# Substitutions in a minibinder against an archaeal VapC9 PIN-like domain-containing protein

Target sequence: MNVVLDANALMMPFEYRLNLDLEIKRVLGNVNILVPSCILGELERLSRKRWEAKAALQLAKKYEMIEVEKLGDNGVLEAAKKLNAYVVTNDRAFARILKKEGIKVISMKQNHLVIEND

Starting binder sequence: NLVDFLARNMSREEVERLRRVYDELLERGVDYVVSGEGSPISFEEWRAILRFFQYLFNAIEEYREEEEQ

Computed backbone of the complex, before any changes:
Amino acid sequence: MNVVLDANALMMPFEYRLNLDLEIKRVLGNVNILVPSCILGELERLSRKRWEAKAALQLAKKYEMIEVEKLGDNGVLEAAKKLNAYVVTNDRAFARILKKEGIKVISMKQNHLVIEND
Amino acid sequence: NLVDFLARNMSREEVERLRRVYDELLERGVDYVVSGEGSPISFEEWRAILRFFQYLFNAIEEYREEEEQ
Repeated sequence: MNVVLDANALMMPFEYRLNLDLEIKRVLGNVNILVPSCILGELERLSRKRWEAKAALQLAKKYEMIEVEKLGDNGVLEAAKKLNAYVVTNDRAFARILKKEGIKVISMKQNHLVIEND
Repeated sequence: NLVDFLARNMSREEVERLRRVYDELLERGVDYVVSGEGSPISFEEWRAILRFFQYLFNAIEEYREEEEQ
């Protein structure tokens, strides 16, 4: 079972003081956590002006990368389809797109991760 | 204000030293968040310091861009 993180998910520990590994384990058990290559690029660009993105980029080094051809949301969607993975995101518009594609979404509510229904 | 004064008056060497302090503080703080081990400063203090550093660096960059035009 696989989980894919977007940029906002990697910034959650620093915006909300959340332990990402423990929360994923709590909701899904032991899984493989992966970061799409497009998200590493996005965080690198954001890190020039945003400390949370710089911290997220440092955190992301601990996870396995998956190489994708597409950028942004489309790159995350590509990774999730390739891996048959859950996606962790707080982006409401992106979550709706993922659900329409049949991809399961995990989001944060009250500083804890939850699996979203439909 | 203080940030504008610092941005106009810090040398490149002073900025580089401050960037190294910022990088080190950030890296250590990421370890605290992951491990949950104690720190001499709180999570909120850590974030406040990093936010100030980043705001200062952004102001320095803006000042230098204006000088180039």

All structures and binding outcomes here come from computed predictions of the interface, not from measurements.

## G29F and V34M

Predicted binding is improved. On binder helix 2, Phe29 reaches target Phe14 and Trp51, where glycine has no lasting contact. Val34 only grazes the target, whereas Met34 lies against target Pro13, Asn19, Leu20, Asp21 and Leu59 and makes a backbone hydrogen bond to Asn19. Either larger side chain could help by burying nonpolar surface. This variant becomes the parent sequence, kept until another improves on it.

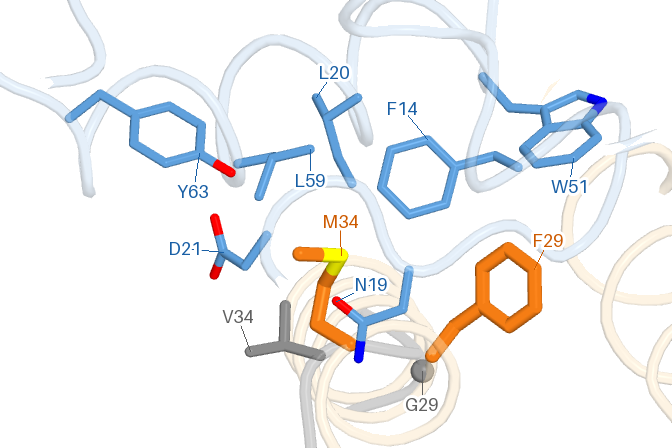
G29F and V34M near target Phe14, Asn19, Trp51 and Leu59, with old side chains gray, new ones orange and target residues blue. Throughout, dashed lines are the polar contacts of just the one model drawn; the discussion ignores those that don't recur across predictions.

## W46F, R51P and N58F

These helix 3 substitutions are predicted to destabilize the complex. Binder Asn58 hydrogen-bonds to the backbone of target Lys49, which a phenylalanine side chain cannot do. Pro51 still touches target Trp51 but may strain the helix. Binder position 46 has no stable contact before or after.

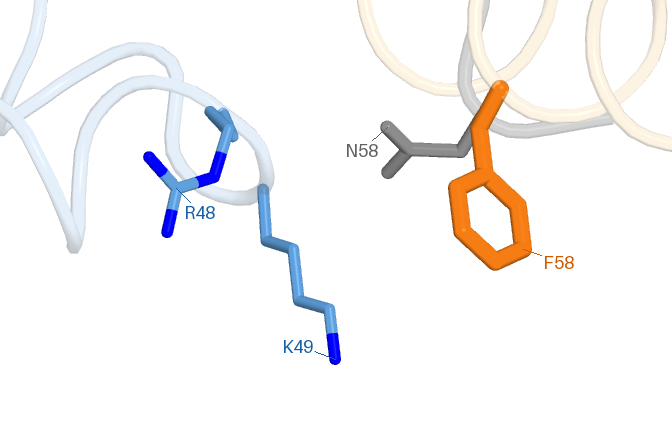
N58F beside target Arg48 and Lys49.

## R19G, I41L and R51P

Predicted binding is reduced. Binder positions 19, in helix 2, and 41, in a loop, lie outside the interface, and Pro51 keeps the contact with target Trp51. Glycine and proline both suit helices poorly, so the cost may lie in the binder's fold.

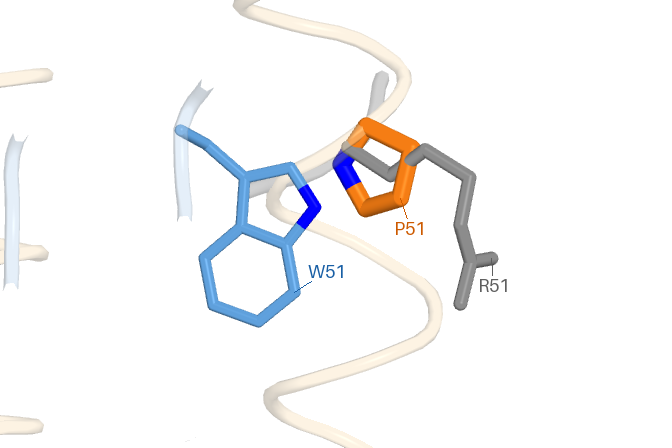
R51P beside target Trp51.

## D23S and N58F

This pair reduces predicted binding. On binder helix 2, neutral Ser23 gives up aspartate's salt bridge to target Lys54, while Phe58 again loses the hydrogen bond to target Lys49. Either loss could be responsible.

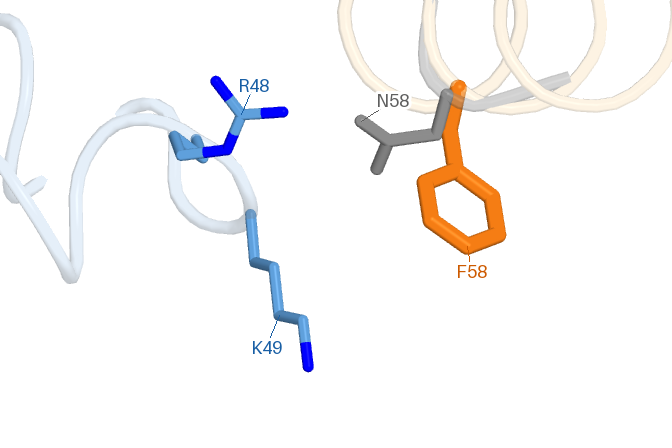
N58F with target Arg48 and Lys49.

## L50I and F53V

The variant is predicted to destabilize the complex. On binder helix 3, Ile50 meets target Trp51 as leucine does, and position 53 stays out of contact. These contacts explain little, though both new residues are beta-branched, a shape less suited to helices.

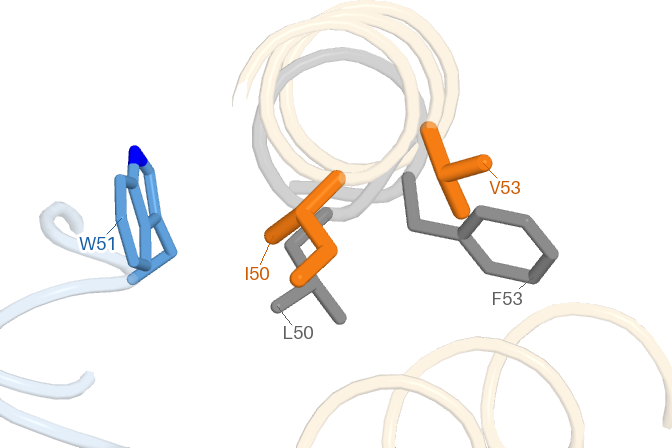
L50I and F53V with target Trp51.

## L26I and L50I

Predicted binding is essentially unchanged. On binder helix 2, Ile26 keeps target Lys54 and Ala55 but releases Gln58, which binder Val30 picks up. Ile50 still touches target Trp51. Together these conservative substitutions seem tolerated, but they are not retained.

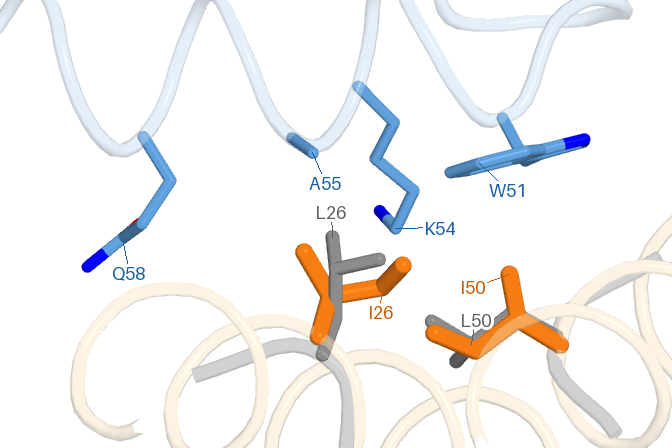
L26I and L50I near target Trp51, Lys54, Ala55 and Gln58.

## F29L and Q54F

Predicted binding is sharply reduced. Binder Leu29 retains target Phe14 and Trp51, though without an aromatic ring. On helix 3, Phe54 spreads along target Ser47 to Trp51 but loses glutamine's hydrogen bond to the Arg48 backbone. Binder Asp23 also loses its salt bridge. Touching more residues evidently need not mean a better fit.

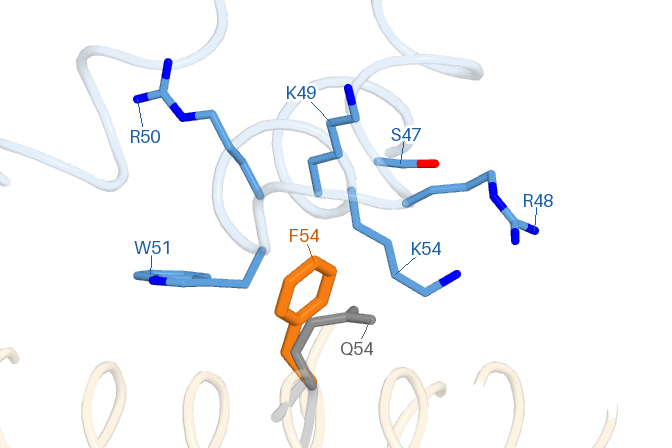
Q54F beside target Ser47 through Trp51.

## V30T, Q54Y and N58E

Together these reduce predicted binding. Binder Tyr54 extends glutamine's hydrogen bonding along the target backbone from Ser47 to Arg50. However, Glu58 loses the bond to target Lys49, and Thr30, on helix 2, trades target Ala55 for Leu59. The added bonds may not repay the cost of accommodating a bulky ring.

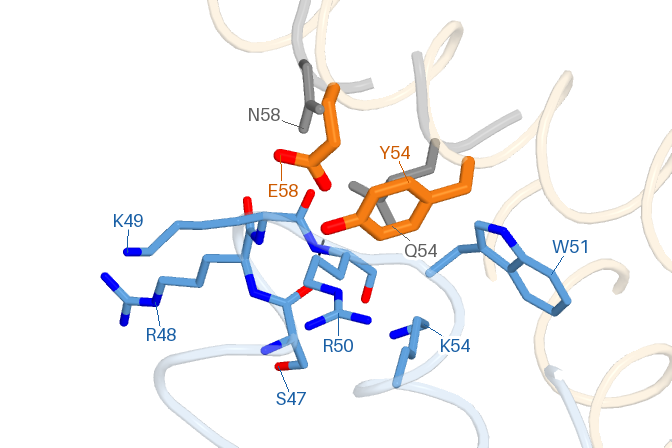
Q54Y and N58E near target Ser47 through Trp51.

## V33L, F43L and Q54R

Predicted binding is greatly reduced, and the binder cannot be reliably placed. In the parent sequence, Val33 covers target Pro13 and Phe14, and Phe43 spans target Phe14 to Arg17. Leucines may fit these sites poorly, and Arg54 would bring positive charge toward target Arg48, Lys49 and Arg50.

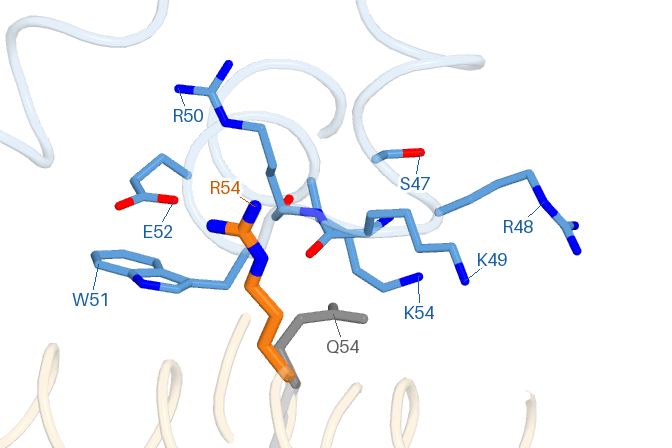
Q54R, laid onto the parent's pose, near target Arg48, Lys49 and Arg50.

## E27S, S35G and N58E

Predicted binding stays about the same. On binder helix 2, Ser27 gains a hydrogen bond to target Gln58, and position 35 still only brushes target Asn19. Glu58 loses asparagine's bond to target Lys49, so that bond appears dispensable or compensated here.

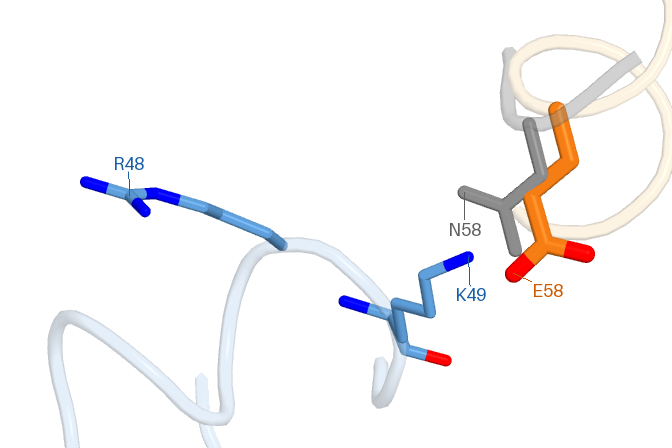
N58E beside target Arg48 and Lys49.

## Y32Q, V33Y and F43D

These substitutions are predicted to destabilize the complex. On binder helix 3, Asp43 forms a salt bridge with target Arg17 but forfeits phenylalanine's broad packing. On helix 2, Tyr33 loses target Phe14, Gln32 has no lasting contact, and Met34 loses part of its footprint. A new charge pair probably cannot replace so much buried surface.

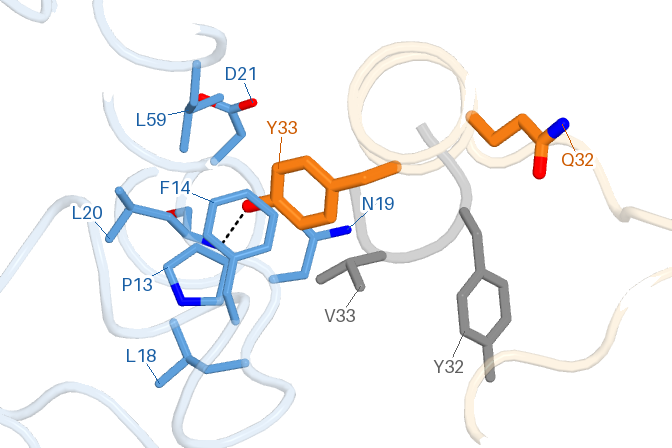
V33Y and Y32Q near target Pro13, Phe14 and Asn19.

## L26Y, E27Q and L50F

Predicted binding is strongly reduced. Binder Tyr26 gains a hydrogen bond to the target Trp51 backbone, Gln27 gains one to target Gln58, and Phe50 stays on Trp51. Yet binder Tyr22 loses target Lys54, and binder Asn58 loses its hydrogen bond, suggesting that rings in place of leucines shift the helices.

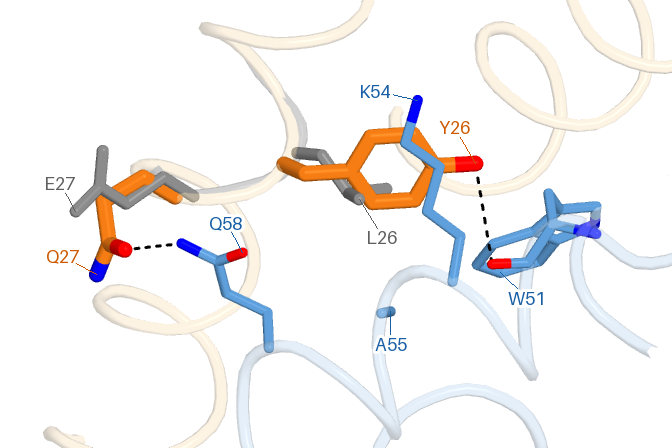
L26Y and E27Q near target Trp51, Lys54 and Gln58.

## L26F and R51Y

This pair is predicted to destabilize the complex severely. Binder Phe26 loses target Gln58, and Tyr51 only skims target Trp51, where arginine rests against it. Farther away, binder Met34 loses packing with target Pro13, Asn19 and Leu20, as though the added bulk lifts helix 2.

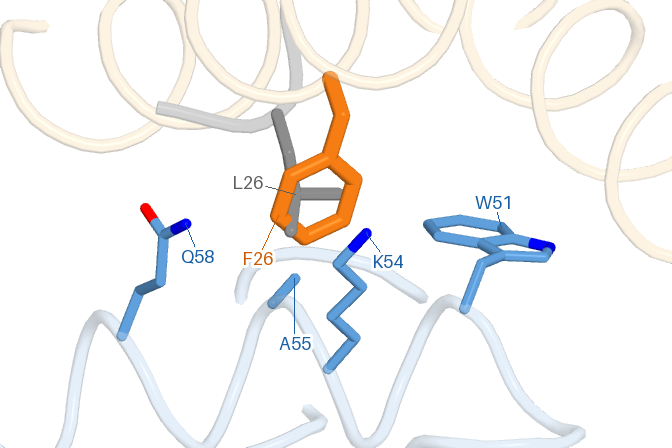
L26F beside target Trp51, Lys54, Ala55 and Gln58.

## Y22F, E27H and V30T

These helix 2 substitutions leave predicted binding about unchanged. Binder Phe22 keeps target Lys54 and adds Trp51, His27 settles against target Gln58, which glutamate only grazes, and Thr30 again exchanges target Ala55 for Leu59. Side-chain sizes change little, which may be why the interface tolerates them.

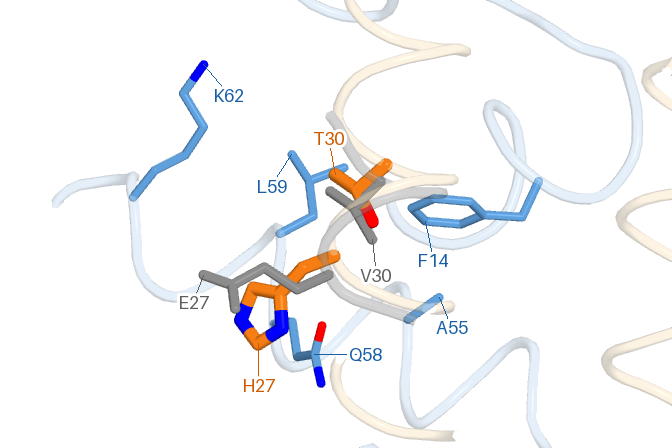
V30T and E27H near target Phe14, Ala55, Gln58 and Leu59.

## D23E, L26F and V30I

Predicted binding is much reduced. Binder Glu23 preserves the salt bridge to target Lys54, and Ile30 keeps target Phe14 and Ala55, but binder Phe26, Tyr22 and Met34 lose contacts. All three substitutions enlarge the same helix face, so crowding is plausible, with the ring at position 26 a recurring suspect.

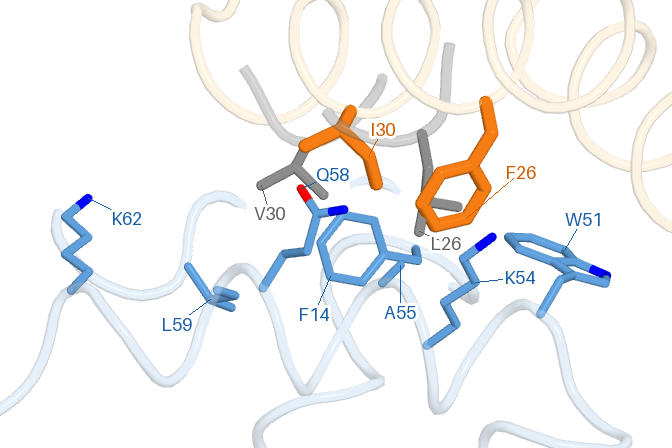
L26F and V30I near target Phe14, Lys54, Ala55 and Gln58.

## F29L, Y32K and L50K

The variant is predicted to destabilize the complex greatly, and no dependable binding arrangement emerges. In the parent sequence, Phe29 and Leu50 both cover target Trp51, while Tyr32 brushes target Arg17. Lys50 would put a charge into a nonpolar contact, Leu29 would remove a ring, and Lys32 might repel target Arg17. Their effects cannot be separated.

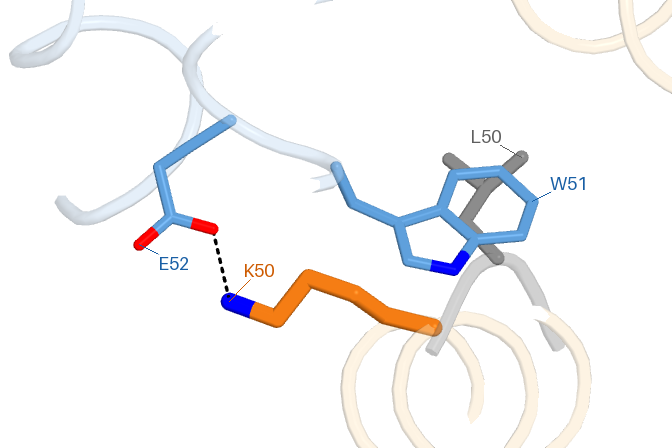
L50K beside target Trp51 and Glu52.

## M34Q, R51Q and E61A

Predicted binding is effectively unchanged. Binder Gln34 keeps target Leu59 and the backbone hydrogen bond to Asn19, but sheds methionine's other packing. On helix 3, Gln51 adds a hydrogen bond to target Trp51, while Ala61 loses glutamate's salt bridges to target Arg48 and Lys49. Either those losses matter little, as is common for solvent-exposed charge pairs, or new contacts offset them.

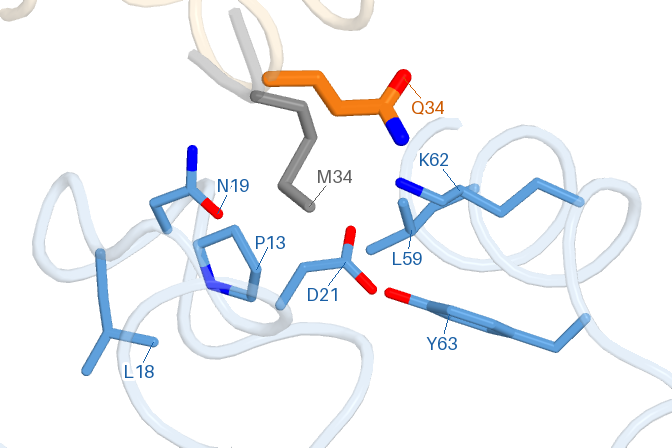
M34Q near target Pro13, Asn19, Asp21 and Leu59.

## F29Y and L50Y

Together these sharply reduce predicted binding. Binder Tyr29 keeps target Phe14 but loses Trp51, which Tyr50 still touches. Binder Met34 also pulls away from target Pro13, Asn19 and Leu20. The extra bulk and hydroxyl groups may be hard to accommodate in this largely nonpolar patch.

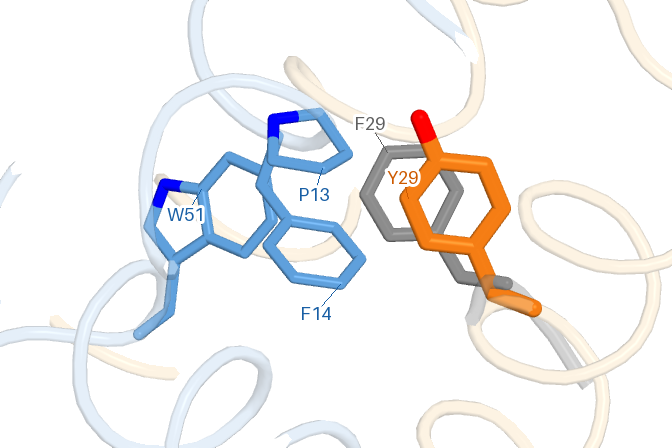
F29Y near target Pro13, Phe14 and Trp51.

## L26I, I41L and Y55D

The variant is predicted to stabilize the complex. Binder Ile26 again keeps target Lys54 and Ala55 and passes Gln58 to binder Val30. Neither loop position 41 nor helix 3 position 55 has a lasting target contact before or after, so the contacts do not explain the gain. Asp55 might attract the target's basic Arg48 to Arg50 stretch from a distance, but no variant isolates it. All three substitutions are retained.

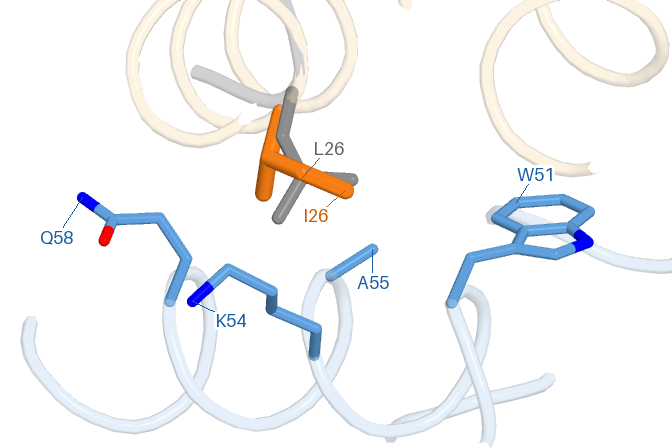
L26I beside target Trp51, Lys54, Ala55 and Gln58.

## G29F, V34M, L26I, I41L and Y55D together

The best design carries these five substitutions. Its predicted binding is greatly improved over the start, and its interface is modelled with confidence.

Final binder sequence: NLVDFLARNMSREEVERLRRVYDELIERFVDYVMSGEGSPLSFEEWRAILRFFQDLFNAIEEYREEEEQ

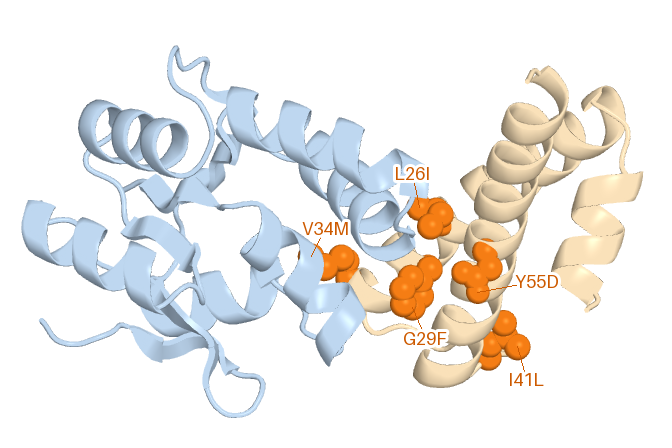
The final complex, with the target pale blue, the binder pale orange and the substituted side chains as orange spheres.

The predictions favor a binder that covers target Phe14 and Trp51 with well-fitted nonpolar side chains. Binder Phe29 bridges the two, Val30, Val33 and Phe43 gather around target Phe14, and an aliphatic residue at position 50 meets target Trp51. Binder position 26 suits leucine or isoleucine, and position 34 suits a long, flexible side chain such as methionine, with glutamine apparently tolerated.

Around this core, the predictions favor keeping binder Asp23 opposite target Lys54 and binder Gln54 against the target Arg48 backbone. The polar contacts of binder Asn58 and Glu61 seem more replaceable. Although each was tested only alongside other substitutions, the changes to avoid in the binder appear to be aromatic rings at positions 26, 50, 54 and 58, positive charge at 50 or 54, proline within helix 3, and replacement of Phe29 or Phe43.